A binder for this site on the Rieske (2Fe-2S) protein from Nitriliruptor has to handle two kinds of chemistry at once. One target loop offers aromatic and aliphatic surface along with exposed backbone, while acids, arginines and histidines lie around it. The problem is to cover the nonpolar parts without burying polar groups that have no partner.

Target sequence: MRRRSRVAVPPGTLDVAASSAVPRTPPFLEVRVAGTKVLLARRPDGSVVAFPAACPHLGQPLRKAELDGTVVTCRHHRYRYDLGDGSCVWPAGPHDEVLELHEVGEVEGRVWVRPIAARRA

Starting antibody Fv: VH: QVQLVQSGAEVKKPGSSVKVSCKASGYTFPNRALHWVRQAPGQGLEWMGWIIEKYGWIQYNEKFKGRVTITADKSTSTAYMELSSLRSEDTAVYYCARADRKNEYWGQGTTVTVSS VL: DIQMTQSPSSLSASVGDRVTITCKASQNVNDILAWYQQKPGKAPKSLISSATKLQSGVPSRFSGSGSGTDFTLTISSLQPEDFATYFCQQSYDDSLTFGQGTKVEIK

Computed backbone of the complex, before any changes:
Amino acid sequence: MRRRSRVAVPPGTLDVAASSAVPRTPPFLEVRVAGTKVLLARRPDGSVVAFPAACPHLGQPLRKAELDGTVVTCRHHRYRYDLGDGSCVWPAGPHDEVLELHEVGEVEGRVWVRPIAARRA
Amino acid sequence: QVQLVQSGAEVKKPGSSVKVSCKASGYTFPNRALHWVRQAPGQGLEWMGWIIEKYGWIQYNEKFKGRVTITADKSTSTAYMELSSLRSEDTAVYYCARADRKNEYWGQGTTVTVSS
Amino acid sequence: DIQMTQSPSSLSASVGDRVTITCKASQNVNDILAWYQQKPGKAPKSLISSATKLQSGVPSRFSGSGSGTDFTLTISSLQPEDFATYFCQQSYDDSLTFGQGTKVEIK
Repeated sequence: MRRRSRVAVPPGTLDVAASSAVPRTPPFLEVRVAGTKVLLARRPDGSVVAFPAACPHLGQPLRKAELDGTVVTCRHHRYRYDLGDGSCVWPAGPHDEVLELHEVGEVEGRVWVRPIAARRA
Repeated sequence: QVQLVQSGAEVKKPGSSVKVSCKASGYTFPNRALHWVRQAPGQGLEWMGWIIEKYGWIQYNEKFKGRVTITADKSTSTAYMELSSLRSEDTAVYYCARADRKNEYWGQGTTVTVSS
Repeated sequence: DIQMTQSPSSLSASVGDRVTITCKASQNVNDILAWYQQKPGKAPKSLISSATKLQSGVPSRFSGSGSGTDFTLTISSLQPEDFATYFCQQSYDDSLTFGQGTKVEIK
């Protein structure tokens, strides 16, 4: 039987993974945050980023997306997003897609993530 | 309000170089590509290359075989395209272009004439 | 490079006509296709991005359709100000390419 240790996390956040499990390269670590699939990765500076598992463009999986510095490229449609702020940086031309980043942090070797509030219709 | 303002027309001799500037005013978009596109008289649009300043990424059209150099100066919000070893077929109008999330902006064009 | 082939190369039409211009990519570009209008002596103007998204200030008589390799620009009721050359452009690849253009003449 495995024991789980629980660490106090900020109010409104969820403990989702060990810090040691967060990869620097794809495939990214997939976790559930309040019923939504979220990916965890490390930026080049070592900080953790939490982002939707589905590309904002057409919902294709990002778990195995290409990574160059902070920029992920969706393998299916080649949309590119900066994991620093979630901005869509490619394709050329106007587009309003955004990779909505979760608030995320680390405490005592654990990763916490804040769910993104559901939008009202 | 974003505007792209290019340097003035130039007349050049074959074998020389030209450097066209493109100055952005208003919000700049250092994480978005700035493109250079040319159009010879009576011809279509030809993509030359792009730069994304934030990442230091640059892509060139291989047709130009290293004759084109694209740079940017963040302190002046100005991008540059230099075309070397000019030939008469390089006579064209040269445009810069960049998009934000909502709109696409084009410079007014710079006419470069290459003649003996 | 991804080749973009427009059809027709030119056309003449009357005010009020429905005009259709096609663009075919040599390989899949998903929806990452733009349409531009260019009038003589002017820079190109973006009409449509992402195959179907009408740009701000562009009249609703313009529409785009298609995905993958086959794309269409439609002008539902041609107006005198629509005399221009129209270009498609893909940015799916890092090396961008334009179609050769379609000149629309109004008679």

Binder residues are labelled HC or LC for heavy or light chain, and numbering is sequential along each chain. All structures and binding effects described here were computed rather than measured in a laboratory.

Trial 1 combined HC R101E with LC S91G, and predicted binding was essentially unchanged. HC R101, in CDR-H3, had rested against target D96 and hydrogen bonded to its backbone. Glutamate gave up those contacts but kept the backbone-to-backbone hydrogen bond with target H95. In CDR-L3, glycine lost the backbone hydrogen bond from LC S91 to target W90 and only grazed that residue. Unless the two effects cancelled, the lost contacts were worth little here. The starting design remained the parent sequence.

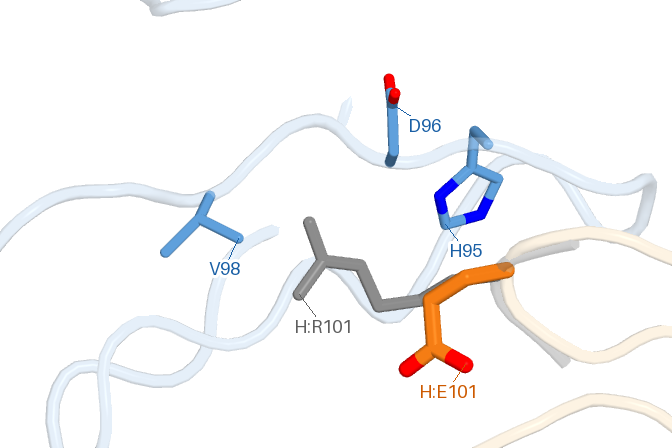
HC R101E near target H95, D96 and V98, with the old side chain gray, the new one orange and target residues blue. These views use one predicted model apiece and draw its polar contacts as dashes; the text goes by what most predictions agree on, which may be fewer bonds.

Trial 2, HC R32L, made predicted binding much weaker and was discarded. This CDR-H1 arginine had lain against target V89 and H95, hydrogen bonding to H95 and to the backbone of P91 and G93. With leucine, the complex could not be modelled reliably. A guanidinium group can donate to several carbonyls at once and leucine to none, so the arginine probably anchored the target loop.

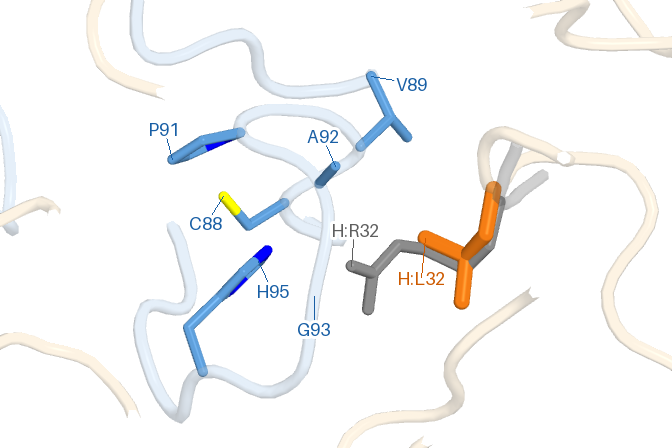
HC R32L beside target C88, V89, P91, A92, G93 and H95.

Trial 3 tested LC I32A, with no appreciable effect on predicted binding. The CDR-L1 isoleucine had touched target Y79 and P91, whereas the shorter alanine made no consistent contact. That nonpolar patch apparently contributed little, and the parent sequence kept isoleucine.

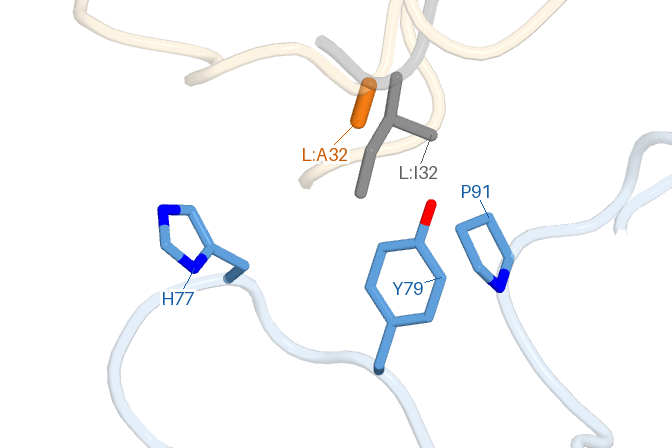
LC I32A with target H77, Y79 and P91.

In trial 4, HC K54R/LC S91Y gave weaker predicted binding. The CDR-H2 lysine had formed a salt bridge with target D82, while arginine paired with D85. Tyrosine traded the backbone bond to target W90 for contact with P91, G93 and P94 and a hydrogen bond to the P94 backbone. The binder shifted on the target, with HC W50 moving from W90 to A92, and HC N31 and R32 leaving V89. The bulky ring may have forced that movement, although the pair did not separate the two effects. Neither substitution was kept.

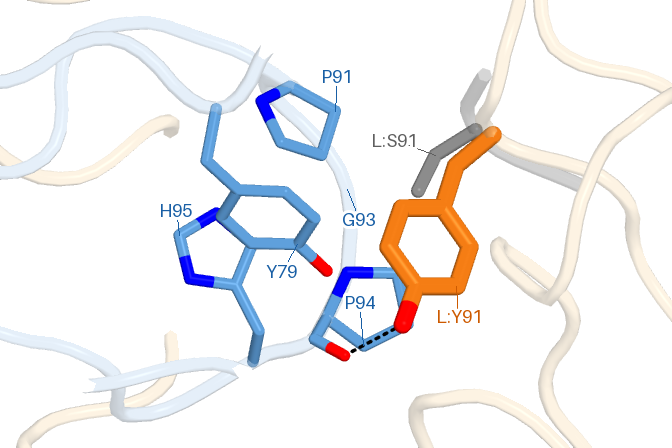
LC S91Y near target Y79, P91, G93, P94 and H95, with the old binder superimposed on the new pose.

Trial 5 introduced LC D31L, and predicted binding held level. The CDR-L1 aspartate had hydrogen bonded to target H57, which leucine merely brushed. Elsewhere, HC H35 gained contact with target W90. The lost bond seemed dispensable, perhaps because water competes well for such polar groups, but leucine brought no advantage and was dropped.

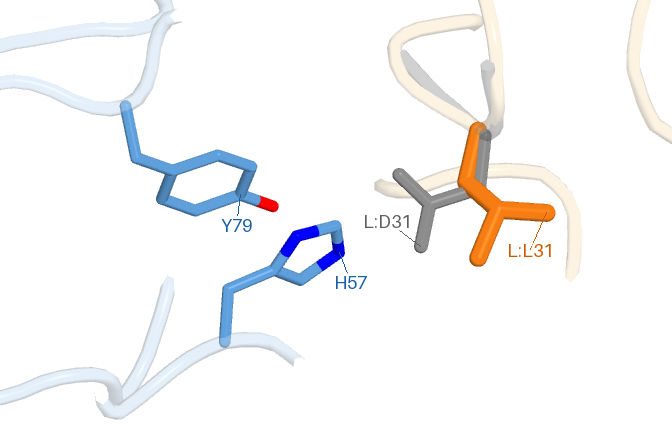
LC D31L alongside target H57 and Y79.

Trial 6 paired HC K54R with LC D94E and left predicted binding about where it was. This time arginine retained the salt bridge to target D82. Glutamate in CDR-L3 likewise preserved the bridge to target R80, and its longer side chain also lay against that arginine. Both charge pairs apparently tolerated a change in length, which made LC S91Y the likelier cause of the loss in trial 4. The parent sequence was unchanged.

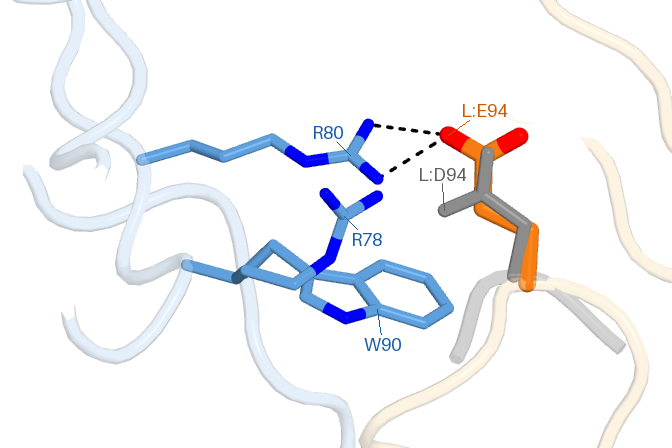
LC D94E with target R78, R80 and W90.

Trial 7 took LC D94E alone, and predicted binding again matched the parent sequence. Glutamate kept the salt bridge and added the same contact with target R80, while HC R32 lost touch with target V89. The extra methylene offered no net benefit, so aspartate stayed.

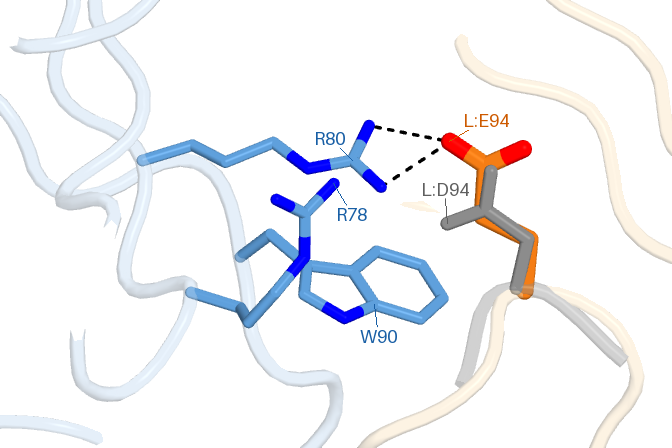
LC D94E as a single substitution, near target R78, R80 and W90.

In trial 8, HC N31Q/E104D made predicted binding stronger. In CDR-H1, asparagine had hydrogen bonded to target S87 and touched V89, whereas glutamine lay against both. At the end of CDR-H3, aspartate contacted target P94 just as glutamate had.

The neighbours changed more. HC R32 gave up its hydrogen bond to target H95 and its nonpolar contact with V89, but bonded to the V89 backbone. HC D100 gained a backbone hydrogen bond with target H95, HC R101 reached V98, and HC H35 left A92. Better seating of the HC loops could explain the gain, though neither substitution could be credited individually. Both entered the parent sequence.

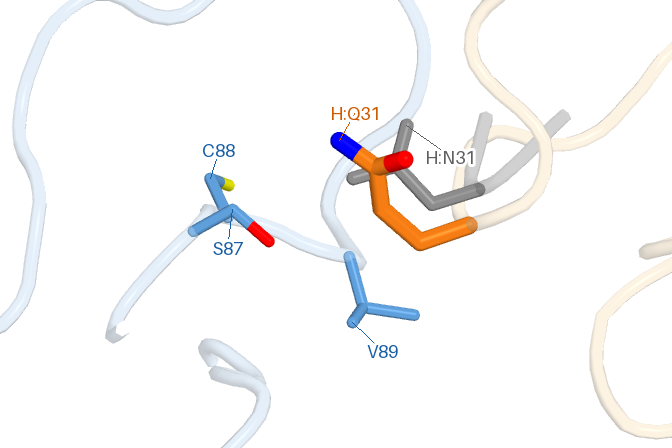
HC N31Q next to target S87, C88 and V89.

Trial 9 was LC N30Y, and predicted binding came out stronger. Both residues at this CDR-L1 position rested on target H77. An aromatic ring offers a histidine a broader face than a small amide does, which may have been the advantage. The contacts alone did not explain it, since none was added and hydrogen bonds were lost from HC D100 to target H95 and from LC D31 to target Y79. The tyrosine was carried forward.

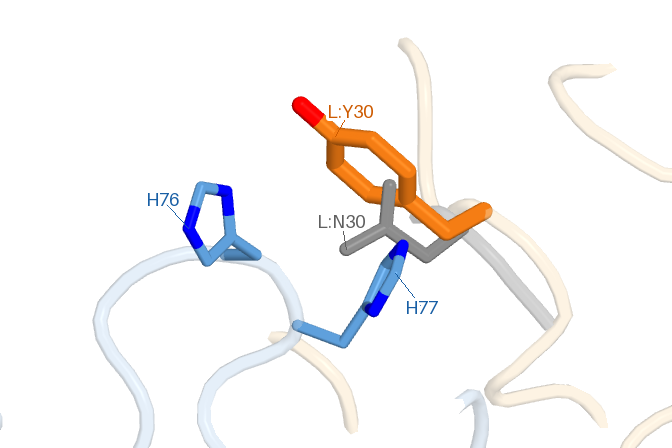
LC N30Y beside target H76 and H77.

With HC R101H/LC S91L in trial 10, predicted binding became far weaker. In the current parent sequence, HC R101 formed a salt bridge with target D96, touched D96 and V98, and hydrogen bonded to the backbone of H95 and D96. Histidine retained only the backbone bond to H95. LC S91 had touched and hydrogen bonded to both target W90 and A92, while leucine only touched A92. HC Q31 also lost target S87, and HC R32 its bond to the V89 backbone. With losses so widespread, the cause could not be assigned, and the pair was discarded.

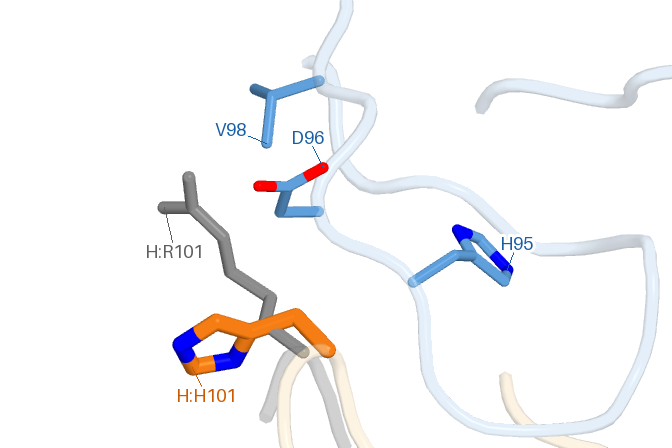
HC R101H near target H95, D96 and V98.

Trial 11 isolated HC R101H, which also gave much weaker predicted binding. Histidine still touched target D96, but the salt bridge, the backbone bonds and the V98 contact were gone. HC H35 and LC S91 lost their packing against target W90, and HC W57 left D68. This substitution could therefore account for the drop in trial 10. Since glutamate had been tolerated in trial 1, albeit in a different background, a poorly fitting ring seemed a better explanation than loss of positive charge alone. Arginine was retained.

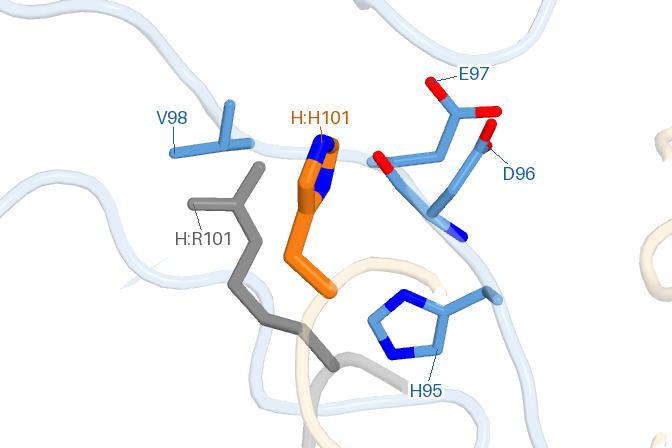
HC R101H as a single substitution, with target H95, D96, E97 and V98.

Trial 12 made the substitution HC H35L, and stronger predicted binding followed. The CDR-H1 histidine had been touching target W90. Leucine contacted A92 instead, and nearby HC A33 took up contact with W90. LC S91 lost its packing against both residues and its bond to the A92 backbone. An aliphatic side chain plausibly suited this nonpolar spot better than an imidazole, which is costly to strip of water. Leucine joined the parent sequence.

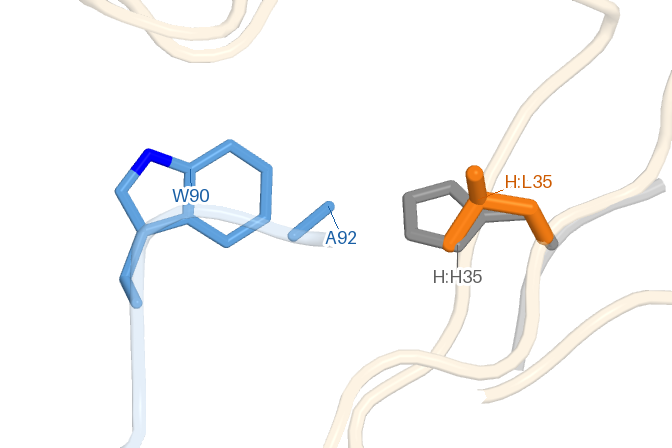
HC H35L with target W90 and A92.

Trial 13, HC L35F, left predicted binding neither clearly stronger nor weaker. Phenylalanine only skimmed target A92, where leucine had made firmer contact. The similar outcome suggested that nonpolar character mattered more here than that particular contact. Leucine stayed.

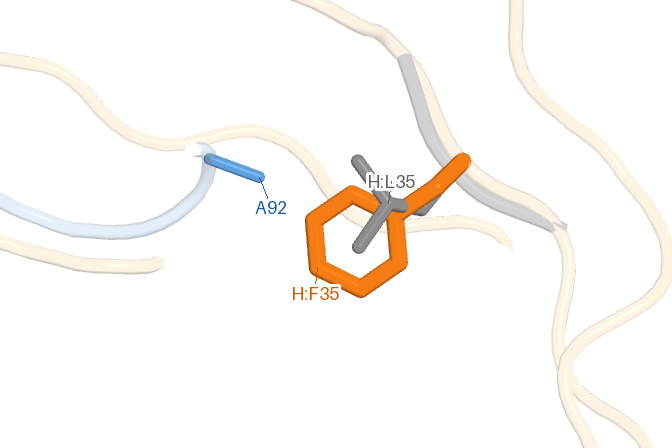
HC L35F next to target A92.

In trial 14, HC R101P produced little change in predicted binding. Proline lost the salt bridge and backbone hydrogen bond to target D96, as well as the V98 contact. It still touched D96 and kept the backbone bond to H95, presumably through its carbonyl. LC K53 gained a salt bridge with target D96, possibly compensating, while HC A33 and L35 lost contact with W90 and A92, respectively. Arginine was evidently replaceable, though the contacts did not fully explain why proline and glutamate were tolerated and histidine was not. Proline was not adopted.

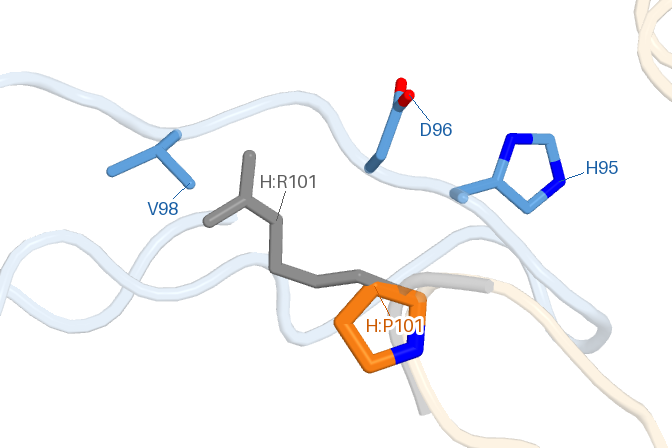
HC R101P near target H95, D96 and V98.

The best design was the one from trial 12, carrying HC N31Q/H35L/E104D and LC N30Y. Its predicted binding was much stronger than that of the starting design, and its interface was modelled with confidence.

Final sequence: VH: QVQLVQSGAEVKKPGSSVKVSCKASGYTFPQRALLWVRQAPGQGLEWMGWIIEKYGWIQYNEKFKGRVTITADKSTSTAYMELSSLRSEDTAVYYCARADRKNDYWGQGTTVTVSS VL: DIQMTQSPSSLSASVGDRVTITCKASQNVYDILAWYQQKPGKAPKSLISSATKLQSGVPSRFSGSGSGTDFTLTISSLQPEDFATYFCQQSYDDSLTFGQGTKVEIK

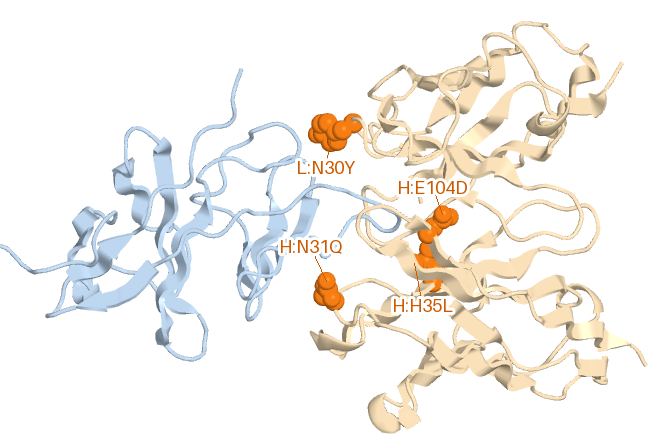
The whole final complex, with the target pale blue, the binder pale orange and side chains that differ from the start shown as orange spheres.

Overall, the predictions favored a binder that gripped the target loop from S87 to D96 through both its backbone and its nonpolar side chains. The clearest requirement was HC R32, which in the final model hydrogen bonded to the backbone of target C88, V89, P91 and G93. They also favored a nonpolar residue at HC 35 near target W90 and A92, tyrosine at LC 30 against target H77, and HC Q31 and D104 as a pair.

HC W50 and LC L96 covered target W90, and HC Y55 and W57 covered V71, but these positions were never varied. A base at HC 54 facing target D82 and an acid at LC 94 facing R80 tolerated conservative swaps, while LC 31 and 32 accepted the loss of their contacts. The predictions argued against leucine at HC 32, histidine at HC 101 and, less certainly, a bulky aromatic at LC 91.